Q: What is the target?

A: It is a DUF424 domain-containing protein from Halobacteria, possibly a single domain of it. The site spans several strands, neighboring loops and part of a helix. The binder is a nanobody, and numbering runs sequentially along each chain, without an antibody scheme. All structures and binding changes here are computed, not measured.

Q: These are the starting sequences.

Target: MTDDEGTDAPADAKLLLTERETEEGLLVSVCDADVLGETFEDGELSLSVTEEFYGGDSASTEAVAASLARCDTANLVGEMAVEIAIDEGFVDEANVLDIDGTRHAQLLWM

Nanobody: QVQLVESGGGLVQAGGSLRLSCAASGFTLIFAFVYWYRQAPGKEREWVAAITGSTGVTRYADSVKGRFTISRDNAKNTVYLQMNSLKPEDTAVYYCNVLNPETGPEPEEYWGQGTQVTVSA

Predicted starting complex, target first:
Amino acid sequence: MTDDEGTDAPADAKLLLTERETEEGLLVSVCDADVLGETFEDGELSLSVTEEFYGGDSASTEAVAASLARCDTANLVGEMAVEIAIDEGFVDEANVLDIDGTRHAQLLWM
Amino acid sequence: QVQLVESGGGLVQAGGSLRLSCAASGFTLIFAFVYWYRQAPGKEREWVAAITGSTGVTRYADSVKGRFTISRDNAKNTVYLQMNSLKPEDTAVYYCNVLNPETGPEPEEYWGQGTQVTVSA
Repeated sequence: MTDDEGTDAPADAKLLLTERETEEGLLVSVCDADVLGETFEDGELSLSVTEEFYGGDSASTEAVAASLARCDTANLVGEMAVEIAIDEGFVDEANVLDIDGTRHAQLLWM
Repeated sequence: QVQLVESGGGLVQAGGSLRLSCAASGFTLIFAFVYWYRQAPGKEREWVAAITGSTGVTRYADSVKGRFTISRDNAKNTVYLQMNSLKPEDTAVYYCNVLNPETGPEPEEYWGQGTQVTVSA
């Protein structure tokens, strides 16, 4: 049996995914791996992509899309993470926030 | 110190309007999910409306669609619930609830103290 996480990653290895249960349901966090640990600032806005919150498992584009389809809430940071949500129709591009050269979106299904 | 403070409740006649506020201090709402809930005496707490802090996506319970509007003002770190065409059935204590996901390894959830809305026939 191959390790699906390690060997499936080269084309879309750059996505990190975490799922958490909350009082409001399933919370999904997704970021591009290359923004992990970065802070993006625009005026008084400061978005920190912390390992504690965003440091999930490497995930394929398909796994990210599946989690976003099931979630109640999600926070997304990075070009690839946000583009998946746009391509799946989960996020309207007009609602995407550009912060200091990265993109951020939120999902709220309920 | 983290606080959520609801305000704007009161007594109003049916058909009237009120605007509730939920002001946050000690953290920012911009990356959070903000919810309004209400609880009438002897009833279970029920969800009313929700908004995403950064993107402004809104959701509403069927019982309030078309009458209530949730909005935010990120410069004031405040979320509002505009309640129009109020009915006696809207009488309840209204609570602001915040899911603040980016506070550490686990998200934090905060509740305000509530503000009373009373709609007389």

How do they meet?

A: The nanobody's CDR1 lies against target L45 to L47 and T73 to N75, CDR2 follows target H104 to M110, and CDR3 reaches target R20, E23 and F53. Each variant is compared with the parent sequence, the best design so far, and every substitution is in the nanobody.

Q: What happens with A32Q and P105K?

A: The variant is far less likely to bind, by the model. In CDR1, Q32 adds a backbone hydrogen bond to target Q106. In CDR3, K105 loses proline's backbone bond to target R20 and only grazes target E52. Removing proline may loosen the loop, though either substitution could be responsible.

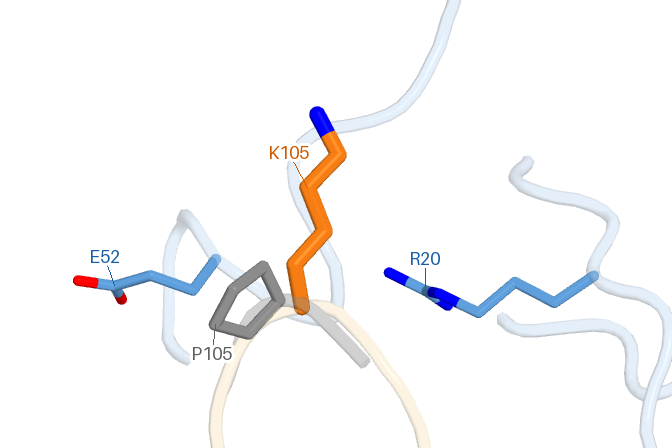
P105K near target R20 and E52, with the old side chain gray, the new one orange and target residues blue. Only one of the repeated predictions is pictured each time, with dashes for its possible hydrogen bonds; the text follows the consensus of the predictions, so the two can differ.

Q: And F33W, in CDR1?

A: It is predicted to destabilize the complex greatly. Tryptophan keeps phenylalanine's contacts with target T73, A74, N75 and Q106 and adds L27, but the nanobody loses contacts with target R20, T22 and M110. The larger ring may push neighboring loops out of place.

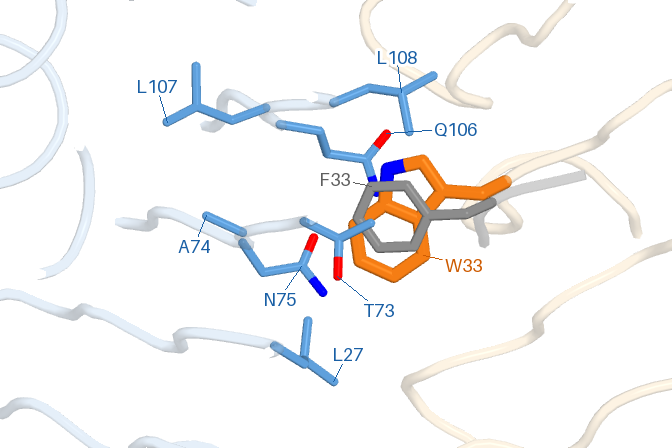
F33W among target L27, T73 to N75 and Q106 to L108.

Q: What about R59S with P107T?

A: This is a much poorer predicted binder. In CDR2, R59 lies along target L108 and M110 and hydrogen-bonds to the L108 backbone, whereas serine offers only a bond to the M110 backbone. In CDR3, T107 keeps target L27 but loses R20. Both shed contact surface, so their effects cannot be separated.

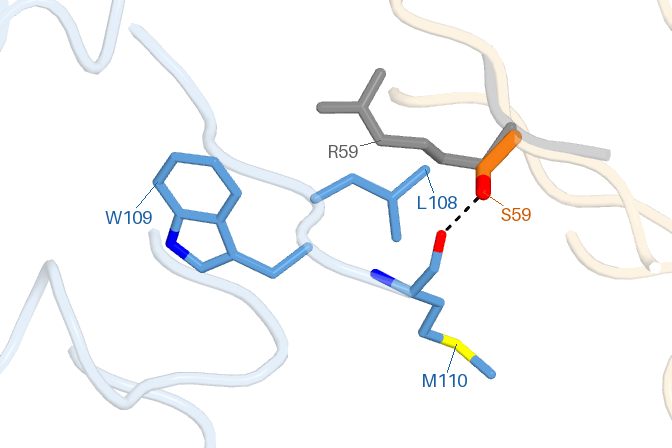
R59S beside target L108, W109 and M110.

Q: How do A32R and L99D fare?

A: Together they are predicted to destabilize the complex. R32 merely brushes target Q106, as alanine does. In CDR3, D99 gives up leucine's contact with target T22 and brings a negative charge near target E24, a plausible source of repulsion.

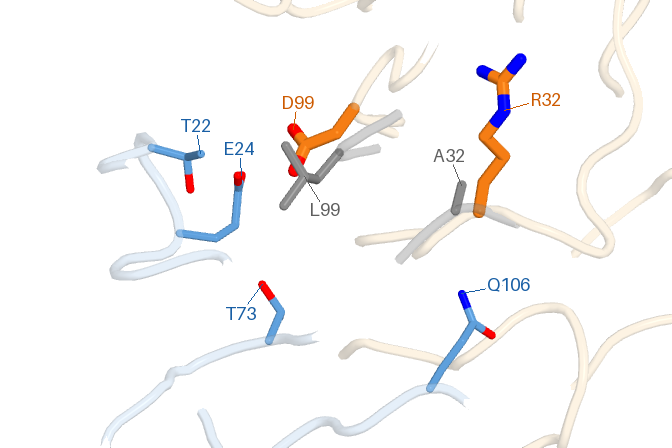
L99D and A32R with target T22, E24, T73 and Q106.

Q: What does R59W with E106Y do?

A: The model makes it less likely to bind. W59 retains arginine's contacts and adds target W109, while Y106 in CDR3 loses glutamate's faint contact with target R20. Nanobody S54 also drops its hydrogen bond to target H104. Which change matters is unclear.

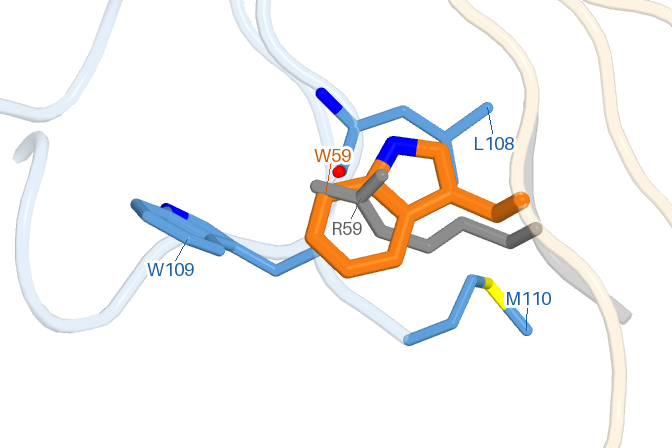
R59W beside target L108, W109 and M110.

Q: And F31Y, in CDR1?

A: Predicted binding is about unchanged, so the parent sequence stays. Tyrosine loses phenylalanine's contacts with target L45, N75, I99 and H104, but stays against S46 and L47 and hydrogen-bonds to their backbone. The new polar bonds may offset the losses.

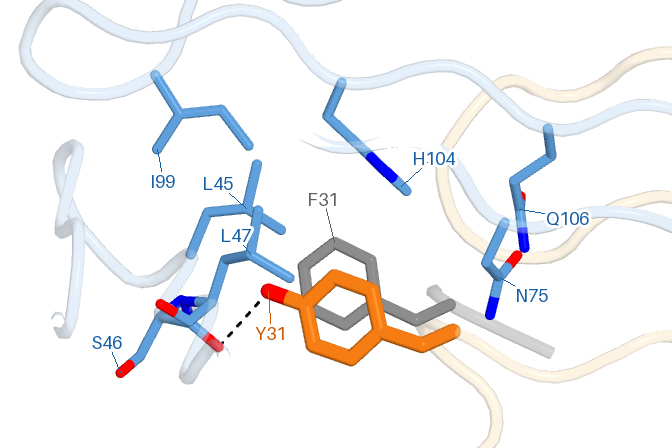
F31Y with target L45 to L47, N75, I99, H104 and Q106.

Q: What comes of T58P with P101I?

A: The variant is a better predicted binder, and both substitutions enter the parent sequence. In CDR3, I101 keeps proline's contacts with target L27 and F53 and adds N75, while nanobody E106 gains a salt bridge to target R20. A branched hydrophobic side chain may fill this patch better. Position 58 in CDR2 makes no lasting contact either way, but could contribute through loop shape.

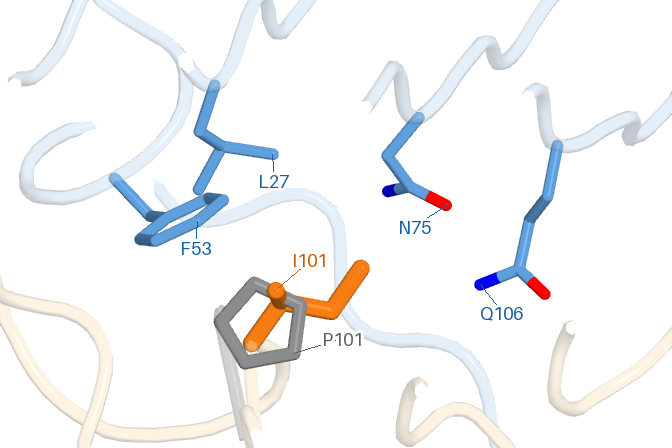
P101I with target L27, F53, N75 and Q106.

Q: What about S54I, in CDR2?

A: It is predicted to stabilize the complex and is carried forward. Serine's hydrogen bonds to target H104 and Q106 disappear, and isoleucine only skims those residues and target L97. The contacts do not explain the gain.

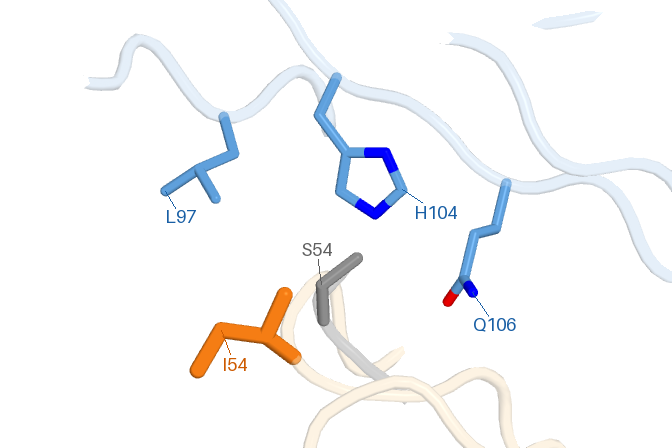
S54I near target L97, H104 and Q106.

Q: How does F31L compare?

A: It is a poorer predicted binder. Leucine holds target L45, L47 and the backbone bond to Q106, but loses S46 and H104. It seems unable to span the space an aromatic ring covers.

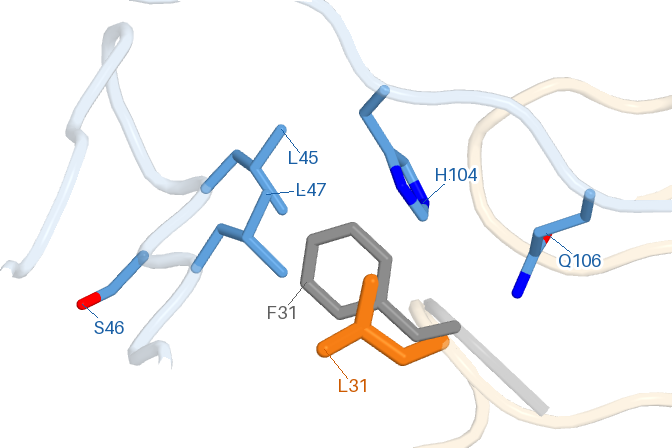
F31L with target L45 to L47, H104 and Q106.

Q: And F31I together with T55I?

A: That variant is less likely to bind, by the model. I31 keeps target H104 and Q106 but leaves L45 to L47. In CDR2, I55 turns threonine's glancing contacts into firmer ones with target N95 to L97, evidently not enough to lift the pair.

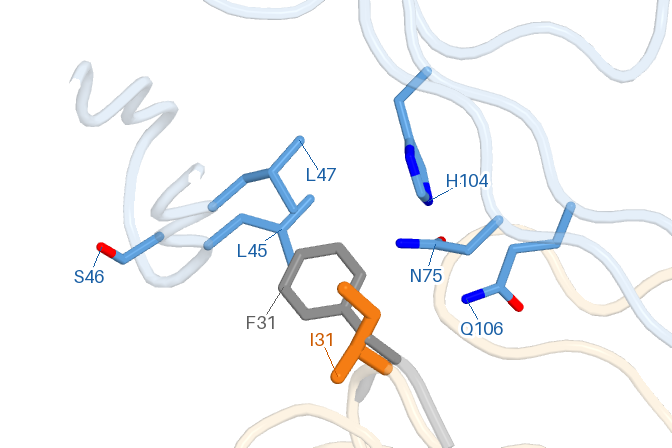
F31I with target L45 to L47, N75, H104 and Q106.

Q: What does F31M give?

A: The prediction is a destabilized complex. Methionine keeps target H104 and the backbone bond to Q106, but loses L45 to L47. With tyrosine tolerated, this suggests that the ring's shape matters more than hydrophobicity alone.

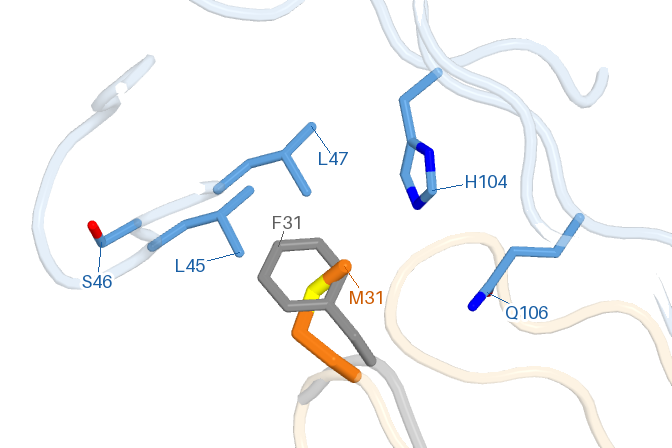
F31M with target L45 to L47, H104 and Q106.

Q: What about N97G, at the base of CDR3?

A: It is about as likely to bind, by the model, and is not adopted. Asparagine hydrogen-bonds to target E24, while glycine makes no lasting contact, so that bond apparently contributes little.

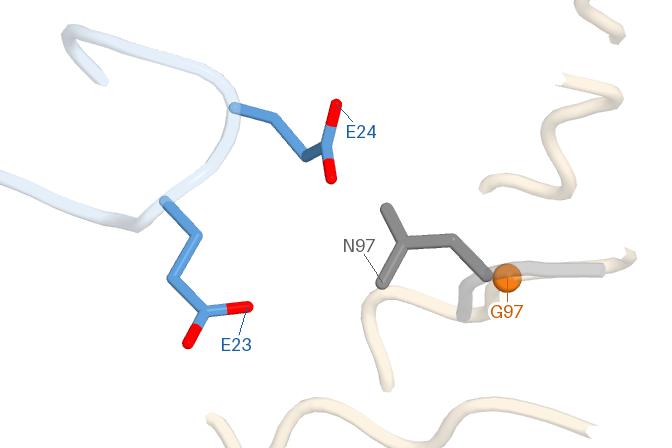
N97G near target E23 and E24.

Q: How does F31L combined with T52R fare?

A: It is a far poorer predicted binder. The model finds no reliable placement, so the new contacts are unknown. In the parent sequence, T52 of CDR2 nestles against target Q106 and L108. Since F31L alone costs less, arginine probably adds to the damage by crowding that spot.

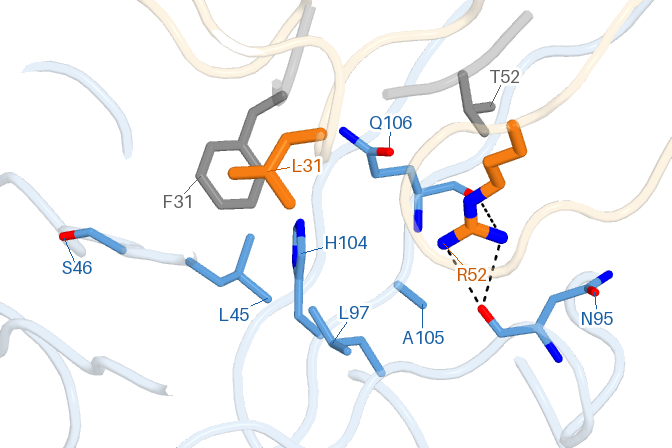
F31L and T52R with target L45, S46, N95, L97 and H104 to Q106.

Q: And L99K?

A: The model predicts a large destabilization. Lysine forms a salt bridge with target E24 but abandons T22, and nanobody I101 loses target F53 and N75. Both charged replacements here lose T22, suggesting that leucine's nonpolar fit matters more than charge pairing.

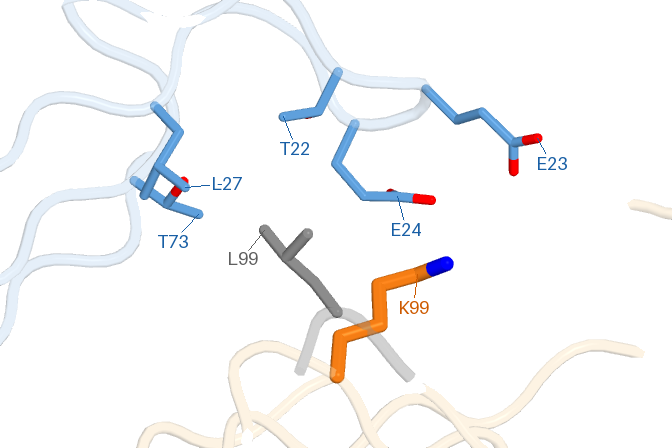
L99K with target T22 to E24, L27 and T73.

Q: What happens with V34T and N97K?

A: The variant is more likely to bind, by the model, and becomes the parent sequence. K97 replaces asparagine's hydrogen bond to target E24 with salt bridges to E23 and E24. Position 34 in CDR1 has no lasting contact before or after. Lysine meeting the acidic loop is the likelier cause, although it is never tested alone.

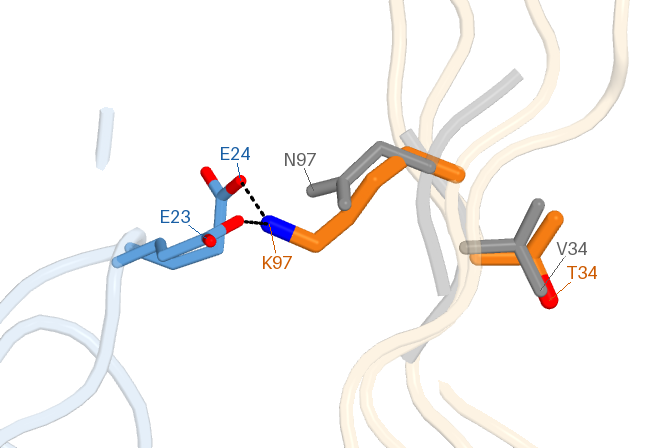
N97K and V34T with target E23 and E24.

Q: What about Y35G, in CDR1?

A: It makes a much poorer predicted binder. Tyrosine rests against target E24 and M110, and glycine reaches neither. Nanobody contacts with target T22 and E23 also thin out, so the ring may support that whole region.

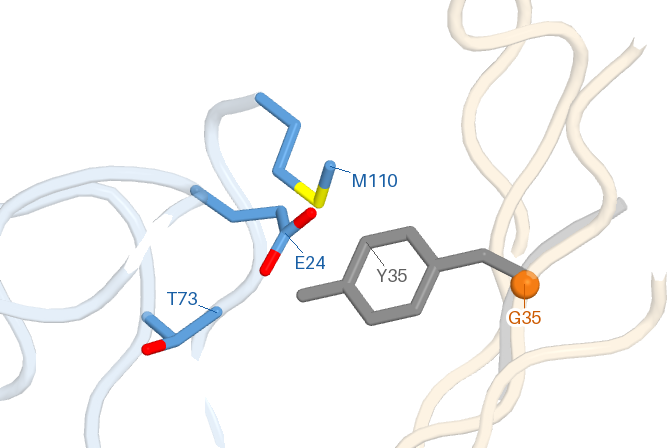
Y35G with target E24, T73 and M110.

Q: And Y35D with I51L?

A: The pair is predicted to destabilize the complex severely. D35 loses tyrosine's contacts, and nanobody Y37 lets go of target E24. In CDR2, L51 loses isoleucine's marginal contact with target L108. Given the glycine result, the missing ring could be explanation enough.

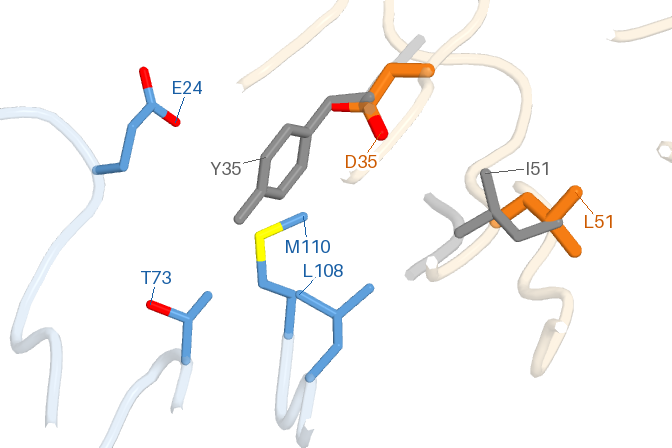
Y35D and I51L with target E24, T73, L108 and M110.

Q: How do F31P and E109R compare?

A: By the model, that variant is far less likely to bind. P31 loses phenylalanine's contacts, including the backbone bond to target Q106, perhaps because proline lacks an amide hydrogen. In CDR3, R109 swaps glutamate's like-charge pairing with target E23 and E24 for salt bridges, but loses T22 and the bond to the E23 backbone. Its own effect remains unknown.

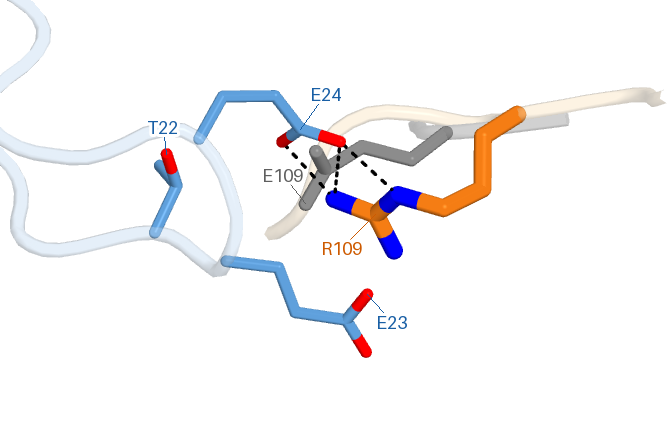
E109R with target T22, E23 and E24.

Q: What comes of Y35A with T52F?

A: It is a far poorer predicted binder, with no dependable pose from which to read contacts. Alanine removes the ring that meets target E24 and M110, while phenylalanine may be too bulky for threonine's place against target Q106 and L108. Either could suffice.

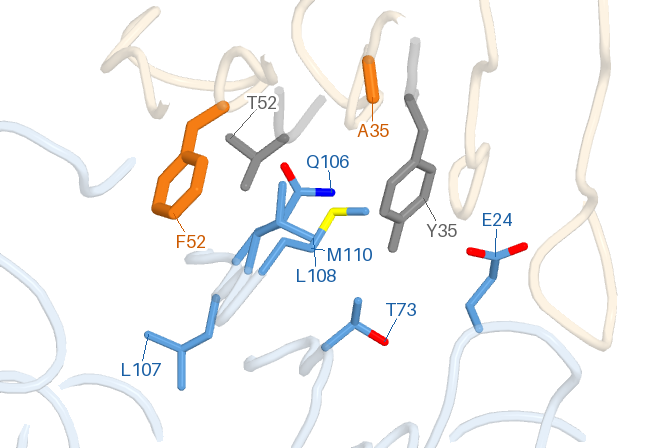
T52F and Y35A with target E24, T73, Q106 to L108 and M110.

Q: Which design comes out best?

A: The one carrying V34T, S54I, T58P, N97K and P101I. It is a far better predicted binder than the start, and its modelled interface is confident.

Final nanobody: QVQLVESGGGLVQAGGSLRLSCAASGFTLIFAFTYWYRQAPGKEREWVAAITGITGVPRYADSVKGRFTISRDNAKNTVYLQMNSLKPEDTAVYYCKVLNIETGPEPEEYWGQGTQVTVSA

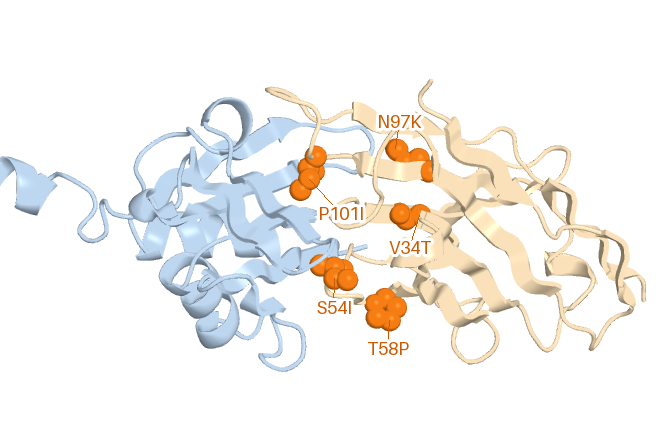
The whole final complex, with the target pale blue, the nanobody pale orange and side chains that differ from the start as orange spheres.

Q: What does this target want from a binder?

A: The predictions favor aromatic rings in CDR1: phenylalanine or tyrosine at 31 against target S46 and L47, phenylalanine at 33 by target T73 and Q106, and tyrosine at 35 between target E24 and M110. In CDR2 they favor isoleucine at 54 and, less certainly, a compact threonine at 52 and arginine at 59 along target L108.

In CDR3 they favor leucine at 99 against target T22. Paired substitutions also point to lysine at 97 facing target E23 and E24, isoleucine at 101 against target F53, and keeping nanobody P105, E106 and P107 around target R20.

They argue against nonaromatic residues at nanobody position 31, tryptophan at 33, small residues at 35, charge at 99 and probably bulk at 52. A new salt bridge or an extra contact appears to help only when the surrounding fit survives.